# A Minibinder Against a DUF3885 Domain-Containing Protein

The binder covers a chemically mixed surface of its target, a DUF3885 domain-containing protein. In one region, a strand and a loop present tryptophan, valine and phenylalanine side chains. In another, arginines lie among aspartates and a glutamate, so a charged binder residue can meet attraction and repulsion together. The binder is a 77-residue miniprotein that meets this surface mainly through its β-strands.

Target sequence, which may be one domain of the protein: MKGELRPLDIARFDVAWNRSWSGCPPATHLLRHRFAEQWVRFHTLPGSKRYASSETERDEILRRHHALLLALLGEATTGCRQTLMAVTCSWSVTSSPTRRDSAVAAAVPRATHWRSDDLATEPGFHSWQHHYASPLTLTDPELDGLLMCVADDMTDGVILTDVNCTWVFHPYDGGAEVLASSRQERDQLAAAYADWLPPVPSET

Starting binder sequence: MIVLVIEIETKDGDKVFLVRFGDSYLFRLAYVEGDLISMKNFEEDDFNDEREVRLRGKRFLLIKDGDKFKVKQLPKE

Predicted complex (target, then binder):
């Protein structure tokens, strides 16, 4: 499963994504809009802190990411062996895929182009987003390397999912977003990790 | 719809854009160096008046002043 995906494996992944997410580009700002009932986010440091200031805080970010991923994958032993699909990206002004940033390429060097989406609609700012898939497991050191790239602000746009695309996990500075497989799964995850939920703002 | 909020030029002559996505509170900071682009998305509720955003090894301060936003580059740490 490691290394580059074969064309058939990418095609199967693409079919699964389109079935689960109605062909929505793999960008959480779009997914959140279309699938709001399945969305939740969590803080990855106490007190809504965004950036780690110590190795202890870096360990806490990873601990919270792993806890959420394990919950999404199921039982610890089974989940550790289950394939994760890491989706990394690059951006450009054209439809031709461009290389990913060197930090991401170093962390997850083997990646297969999956799809490209034109997210730009404004003159003078073009934002094609090119998505690359890499199969990993929860225990692969490449996963922790990627998660720390996100936490260190070296990349963005990273999502993780399963091979059947039933959920989406998006790590970012200060937290993680999840698109669960259903509203019920979203609610269960939120209840299980209620201590990590952002404070509820006043709604008026 | 994507709405440009502000464009600045870094000390290195690169361009940085803060954009807002339509009727959501979603923002994007984009760093452009030639044909290479790096981006970071964040939500308005992720900052009260100010937020540091780090991108491409540089530090930026996003400042919310009422309905207006400003972006300035901070010195390296």
């Amino acid at each position: 499963m490691k290394g580059e995906l074969r064309p058939l494996d990418i095609a199967r992944f693409d079919v699964a994504w389109n079935r689960s997410w109605s062909g929505c580009p793999p960008a959480t700002h779009l997914l959140r809009h279309r699938f709001a009932e399945q969305w939740v986010r969590f803080h990855t440091l106490p007190g809504s802190k965004r950036y780690a200031s110590s190795e202890t805080e870096r360990d806490e970010i990873l601990r919270r990411h792993h806890a959420l991923l394990l919950a999404l994958l199921g039982e610890a032993t089974t989940g550790c062996r289950q394939t994760l699909m890491a989706v990394t990206c690059s951006w450009s002004v054209t439809s031709s895929p461009t290389r990913r940033d060197s930090a991401v390429a170093a962390a997850v060097p083997r990646a297969t182009h999956w799809r490209s989406d034109d997210l730009a609609t404004e003159p003078g700012f073009h934002s094609w987003q090119h998505h690359y898939a890499s199969p990993l497991t929860l225990t692969d050191p490449e996963l922790d390397g990627l998660l720390m790239c996100v936490a260190d602000d070296m990349t963005d746009g990273v999502i993780l999912t399963d091979v059947n695309c039933t959920w989406v996990f998006h790590p970012y500075d200060g937290g993680a977003e999840v698109l669960a497989s259903s509203r019920q799964e979203r609610d269960q995850l939120a209840a299980a990790y209620a201590d990590w939920l952002p404070p509820v703002p006043s709604e008026t | 719809m994507i709405v440009l909020v502000i464009e600045i030029e870094t000390k290195d002559g690169d361009k940085v854009f803060l954009v807002r996505f339509g009727d959501s509170y979603l923002f994007r900071l984009a760093y452009v160096e030639g044909d290479l682009i790096s981006m970071k998305n964040f939500e308005e509720d992720d900052f009260n008046d100010e937020r540091e955003v780090r991108l491409r090894g540089k530090r930026f301060l996003l400042i919310k002043d009422g309905d207006k936003f400003k972006v300035k580059q901070l010195p390296k740490e």

All structures and outcomes here reflect a model's prediction of the interface, not laboratory measurement.

At the start, the binder's fourth strand spans both regions. Its Ile37 and Met39 rest against target Trp91, its Lys40 pairs with target Asp153 and Asp173, and its Glu43 pairs with target Arg32 and Arg41. Each variant is made from and compared with the parent sequence, meaning the best design so far.

## 1. Leu36Arg

With Leu36Arg, predicted affinity rises sharply. The leucine, on the fourth strand, only grazes target Arg99, whereas the arginine forms a salt bridge with target Asp101. Binder Arg28 also gains contact with target Glu122. A long polar side chain plausibly suits these charged surroundings better than leucine, although the salt bridge itself need not be the cause. This variant becomes the parent sequence.

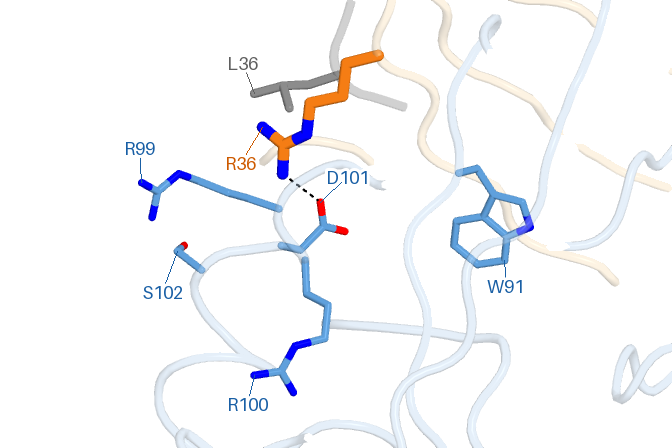
Leu36Arg, with the old side chain in gray, the new one in orange and target residues, including Arg99 and Asp101, in blue. Dashes in these pictures mark polar contacts in a single prediction; some don't hold up in repeat predictions, and the text doesn't count them.

## 2. Ile2His, Arg28His, Ile37Ala, Phe47Asp

Together, Ile2His, Arg28His, Ile37Ala and Phe47Asp are predicted to impair binding severely. In the parent, binder Ile2 and Arg28 touch target Glu122, binder Ile37 nestles among target Trp91, Val93 and Phe125, and binder Phe47 makes little contact. The variant cannot be placed reliably on the target. Lost nonpolar packing is a reasonable suspect, but no single substitution can be blamed.

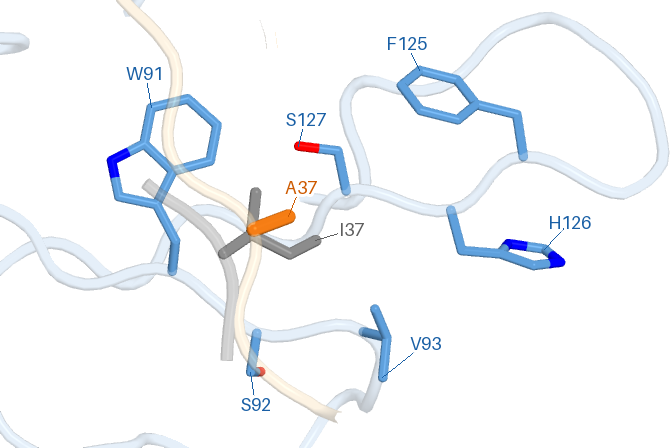
Ile37Ala beside target Trp91, Ser92, Val93 and Phe125.

## 3. Arg28Leu, Arg36Lys

Predicted affinity falls steeply when Arg28Leu accompanies Arg36Lys. Lysine preserves the salt bridge to target Asp101. Leucine, on the third strand, gives up the salt bridge to target Glu122 and lies against target His29 instead, while binder Val32 loses target Phe125. Position 28 undergoes the greater chemical change and seems the likelier cause, though it is not tested alone.

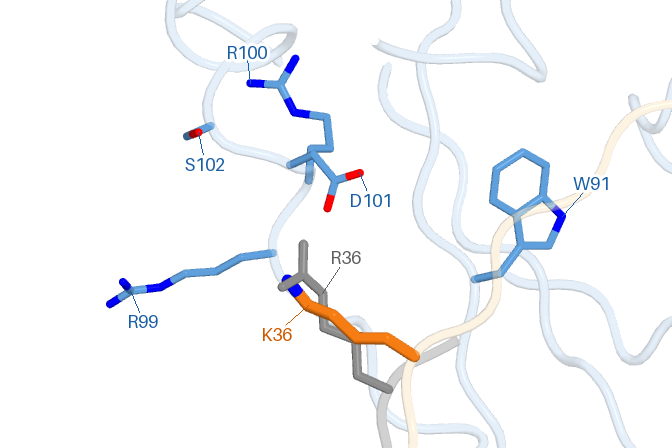
Arg36Lys near target Arg99, Arg100 and Asp101.

## 4. Met39Tyr

The fourth-strand substitution Met39Tyr is predicted to impair binding. Like methionine, tyrosine contacts target Trp91 and Phe125, and it adds hydrogen bonds to target Glu122 and Ser127. However, binder Arg28 loses its packing against Glu122, as does binder Lys40 against target Asp156. A flexible methionine may fit here with less disturbance than a rigid ring, even one that brings hydrogen bonds.

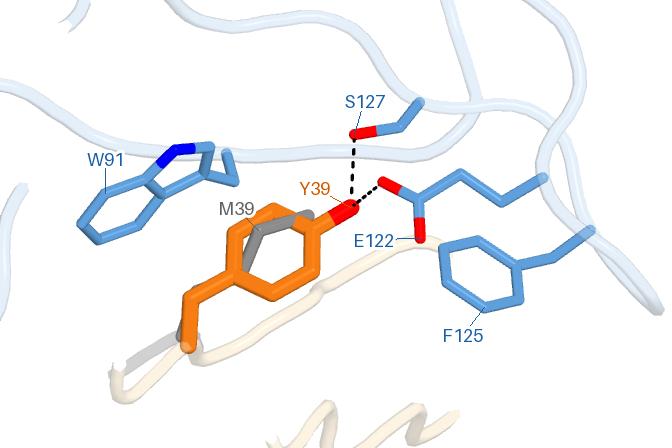
Met39Tyr among target Trp91, Glu122, Phe125 and Ser127.

## 5. Val3Trp

Val3Trp leaves predicted affinity essentially unchanged. Valine, on the first strand, scarcely reaches target Pro123, while tryptophan lies against both Glu122 and Pro123 of that loop. Binder Val5 and Val19 gain contacts with the loop as binder Ile2, Leu4 and Phe17 lose some. The large ring appears to redistribute packing without improving it, and the parent keeps valine.

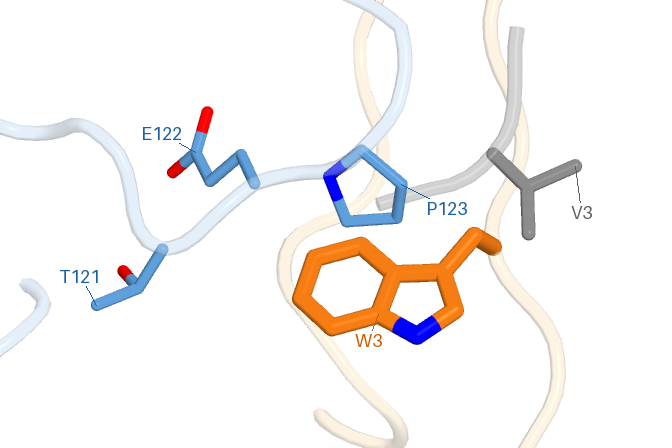
Val3Trp beside target Thr121, Glu122 and Pro123.

## 6. Ile37Gly

Predicted affinity falls with Ile37Gly. Isoleucine contacts target Trp91, Ser92, Val93, Phe125 and Ser127. Glycine retains the main-chain hydrogen bond to Trp91 and adds one to target Arg99, but the side-chain packing disappears and the binder settles into a different position. This suggests that backbone pairing cannot replace a branched nonpolar side chain here; glycine may also loosen the strand.

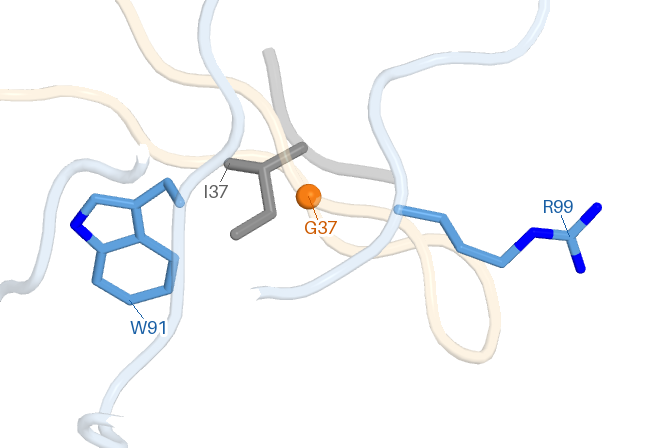
Ile37Gly with target Trp91 and Arg99, the old binder superimposed on the new pose.

## 7. Arg28Lys, Arg36Gly, Met39Lys, Phe69Val

The combination of Arg28Lys, Arg36Gly, Met39Lys and Phe69Val is predicted to impair binding greatly. No dependable complex emerges, so only the parent's contacts offer clues. Glycine cannot keep the salt bridge to target Asp101, and Lys39 would bring a charge to where methionine meets target Trp91 and Phe125. Lys28 conserves the charge that pairs with target Glu122, while binder Phe69 has no lasting target contact and might matter through the fold.

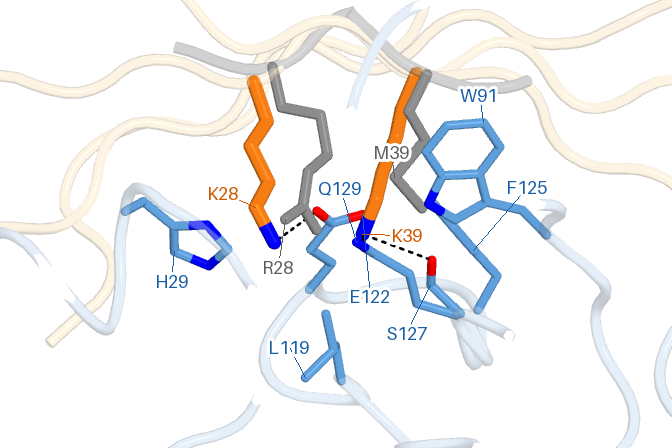
Met39Lys and Arg28Lys with target His29, Trp91, Glu122 and Phe125.

## 8. Arg36Glu

Predicted affinity holds about level with Arg36Glu. The salt bridge to target Asp101 is lost, and glutamate rests against target Thr98. Because charge reversal is tolerated, that bridge is unlikely to explain the gain in variant 1 by itself. A preference for a long polar side chain over leucine fits both results. The parent retains Arg36.

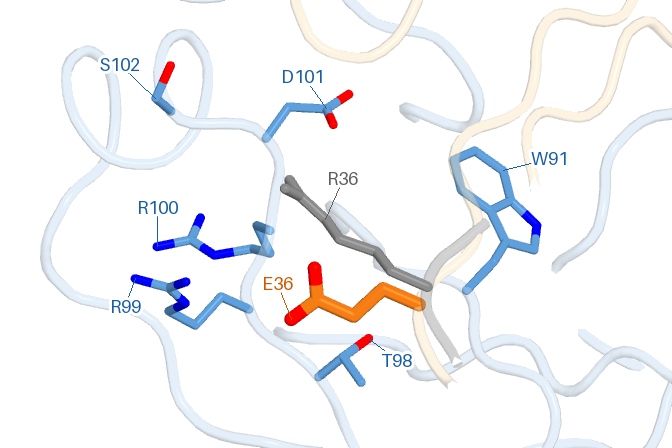
Arg36Glu near target Thr98, Arg99 and Asp101.

## 9. Phe21Gln, Arg28Lys, Ile37Thr, Lys40His

With Phe21Gln, Arg28Lys, Ile37Thr and Lys40His, predicted affinity falls far below the parent's. The bound arrangement is too uncertain to interpret. Threonine puts a hydroxyl into the nonpolar site by target Trp91, and histidine, mostly neutral, is a poor substitute for a lysine paired with target Asp153 and Asp173. Either could contribute, as could the changes at binder positions 21 and 28.

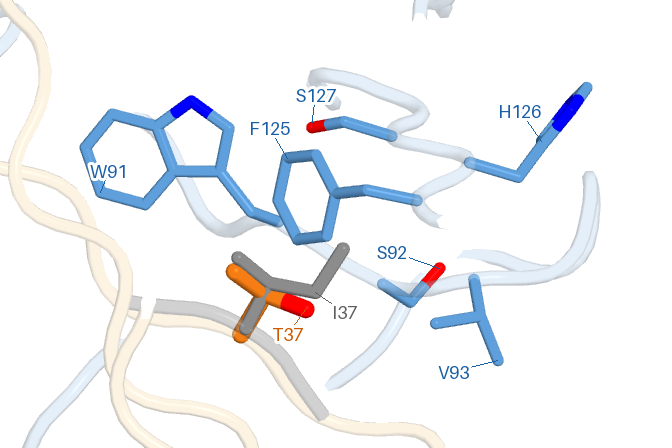
Ile37Thr beside target Trp91, Val93, Phe125 and Ser127.

## 10. Phe21Ile, Ala30Val

Pairing Phe21Ile with Ala30Val is predicted to impair binding. Isoleucine on the second strand meets target His29, which phenylalanine only brushes, and valine on the third touches target Phe125 as alanine does. Binder Met39, however, loses its contact with Phe125. The bulkier valine may crowd this shared site, but the two effects cannot be separated.

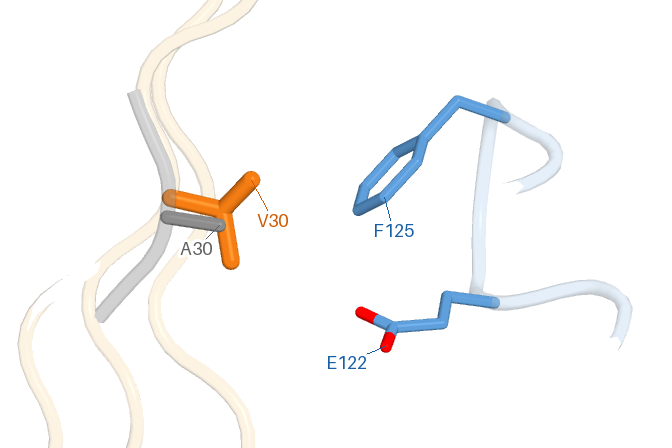
Ala30Val beside target Glu122 and Phe125.

## 11. Phe42Val, Val53Ile

Phe42Val and Val53Ile together are predicted to improve binding greatly. Isoleucine on the fifth strand lies against target Arg50, whereas valine only skims target Asp153. Neither residue at binder position 42 makes a persistent target contact. Elsewhere, binder Phe21 gains target Leu30 and His33, and binder Leu26 gains target Arg32. A change within the binder may seat its sheet better against this target helix, although the local contacts do not explain so large a gain. This variant becomes the parent sequence.

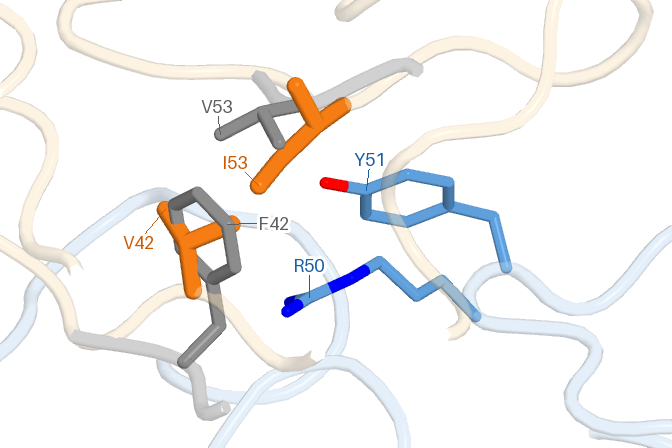
Val53Ile and Phe42Val with target Arg50 and Tyr51, the old binder superimposed on the new pose.

## 12. Val19Thr, Tyr25Pro, Glu43Tyr, Ile53Val

Predicted affinity rises with Val19Thr, Tyr25Pro, Glu43Tyr and Ile53Val. Binder Glu43 pairs with target Arg32 and Arg41 but sits near the like charge of target Glu177. Tyrosine instead hydrogen-bonds to Glu177 and lies against target Arg41 and Tyr172. In a binder loop, Pro25 gains contact with Arg32, and neighbouring Ser24 hydrogen-bonds to it. Positions 19 and 53 keep their contacts with target Pro123 and Arg50, respectively.

Relief of repulsion and a closer loop fit may both help, though neither is isolated. The return to Val53 suggests that isoleucine is dispensable. This variant becomes the parent sequence.

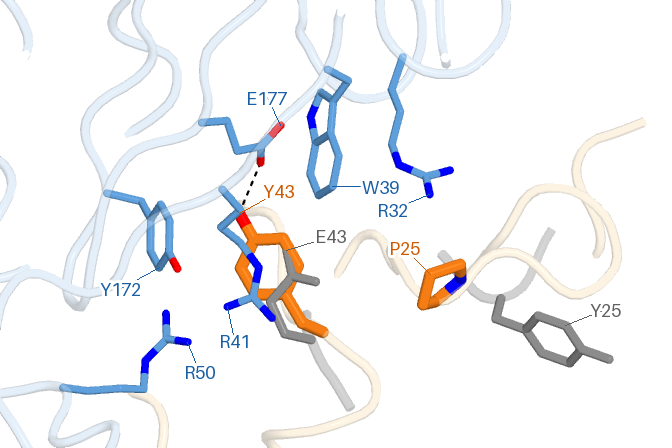
Glu43Tyr and Tyr25Pro with target Arg32, Arg41, Tyr172 and Glu177.

## 13. Ile2Asn, Pro25Ser, Ala30Ser, Met39Tyr

A large fall in predicted affinity follows Ile2Asn, Pro25Ser, Ala30Ser and Met39Tyr. Binder positions 2 and 25 lose their packing against target Pro123 and Arg32, respectively. Ser30 hydrogen-bonds to target Glu122, and Tyr39 to target Trp91 and Gln129, but both let go of target Phe125. Binder Ile37 also loses its packing against Trp91. As in variant 4, added hydrogen bonds seem poor compensation for disturbed packing.

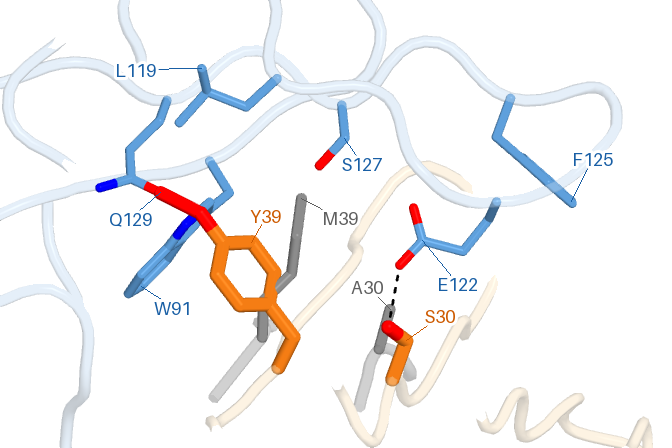
Met39Tyr and Ala30Ser among target Trp91, Glu122, Phe125 and Gln129.

## 14. Phe17Asp, Phe21Asn, Val32Lys, Tyr43Asn

The variant carrying Phe17Asp, Phe21Asn, Val32Lys and Tyr43Asn shows a fall in predicted affinity. Binder Asp17 and Lys32 still touch target Phe125, but place charges beside its ring. Asn21 leaves target His29, Leu30 and His33 for Pro123. Asn43 hydrogen-bonds to target Arg32 but no longer reaches target Tyr172 or Glu177. The loss may reflect reduced nonpolar coverage at several sites.

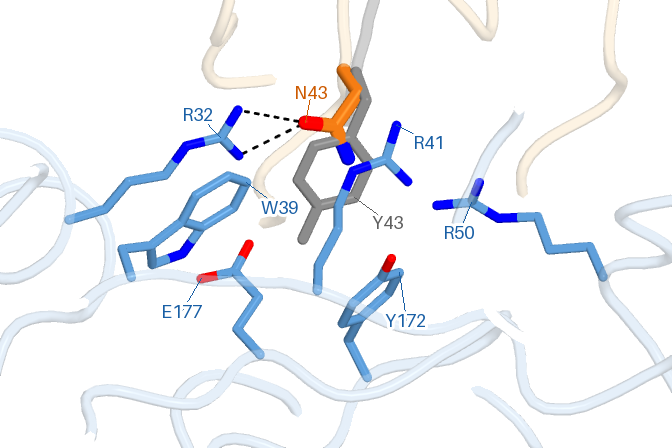
Tyr43Asn with target Arg32, Arg41, Tyr172 and Glu177.

## 15. Arg54Pro

On the fifth strand, Arg54Pro is predicted to impair binding. Both residues lie against target Tyr51 and Asp153, but the hydrogen bond from the binder's backbone to Tyr51 disappears. Proline lacks an amide hydrogen and restricts strand geometry, which offers a likely explanation. Binder Lys40 also loses its salt bridge to target Asp156.

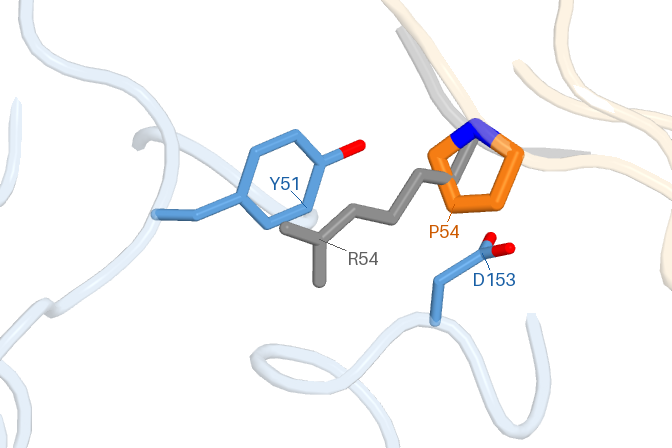
Arg54Pro beside target Tyr51 and Asp153.

## 16. Arg54Lys

Arg54Lys makes no appreciable difference to predicted affinity. Lysine keeps both the packing against target Tyr51 and Asp153 and the backbone hydrogen bond to Tyr51. Comparison with proline suggests that the main chain matters more here than arginine's guanidinium group. The parent is unchanged.

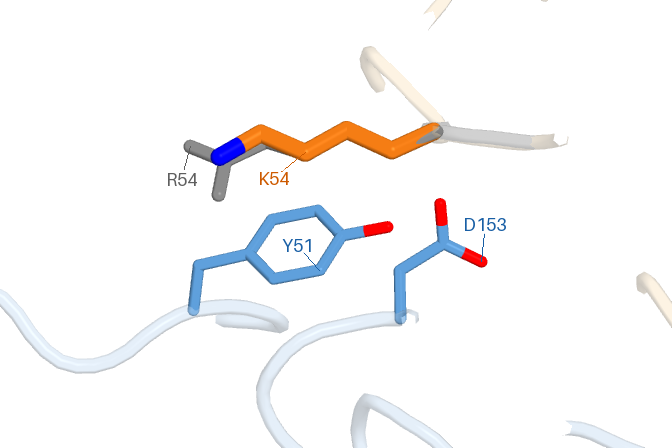
Arg54Lys beside target Tyr51 and Asp153.

## 17. Asp45Trp

Predicted affinity falls sharply with Asp45Trp, in the binder's helix. Aspartate forms a salt bridge with target Arg41, whereas tryptophan presses against target Arg32, Trp39 and Arg41. The binder shifts, its Ser24 and Leu26 losing contacts with Arg32 and its Phe21 with target Leu30. The bulky ring probably both removes a useful charge pair and displaces the sheet from the target helix.

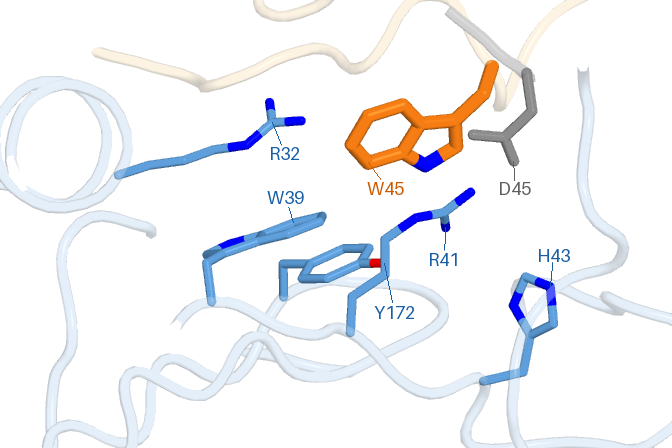
Asp45Trp among target Arg32, Trp39 and Arg41.

## 18. Ser24Thr, Glu33Asp, Tyr43Glu, Gln73Glu

Predicted affinity is about the same after Ser24Thr, Glu33Asp, Tyr43Glu and Gln73Glu. Thr24 loses the hydrogen bond to target Arg32, while Glu43 restores salt bridges to target Arg32 and Arg41, along with its proximity to target Glu177. Binder positions 33 and 73 have no consistent target contact. Gains and losses may cancel, which cautions against crediting tyrosine alone for variant 12. These substitutions are not carried forward.

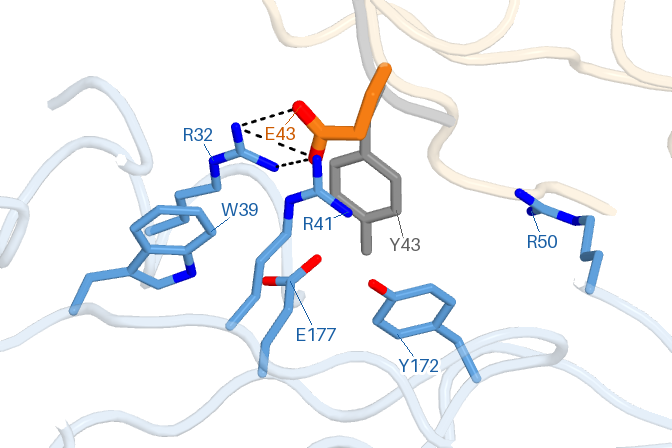
Tyr43Glu with target Arg32, Arg41, Tyr172 and Glu177.

## The resulting design

Variant 12 is the best design overall, with a confidently modelled interface and a predicted affinity far above that of the start. It carries Val19Thr, Tyr25Pro, Leu36Arg, Phe42Val and Glu43Tyr.

Final binder sequence: MIVLVIEIETKDGDKVFLTRFGDSPLFRLAYVEGDRISMKNVYEDDFNDEREVRLRGKRFLLIKDGDKFKVKQLPKE

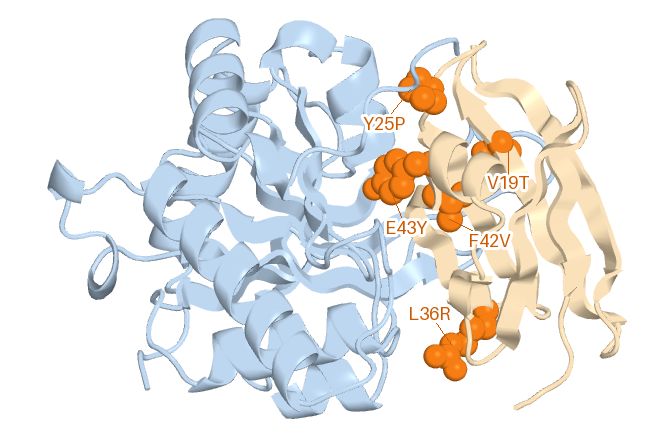
The whole final complex, with the target in pale blue, the binder in pale orange and side chains that differ from the start as orange spheres.

## What this target wants from a binder

The predictions favor nonpolar side chains against target Trp91 and Phe125. The clearest cases are a branched isoleucine at binder position 37 and a flexible methionine at 39. Combined substitutions give less direct support to a small alanine at 30, phenylalanines at 17 and 21, and arginine at 28.

Across the charged region, the favored design pairs binder Lys40 with target Asp153, Asp156 and Asp173, and binder Asp45 with target Arg41. Binder position 36 accepts a long polar residue of either charge, and 43 appears to accommodate tyrosine or glutamate. Position 54 takes arginine or lysine, both preserving the backbone bond to target Tyr51. Binder Val42 and Pro25 accompany predicted gains, without individual proof.

The predictions disfavor glycine at binder position 37, tyrosine at 39, tryptophan at 45 and proline at 54, as well as several polar replacements at once on the nonpolar face. They tend to favor preserving the fit of the whole sheet over adding local contacts that disturb it.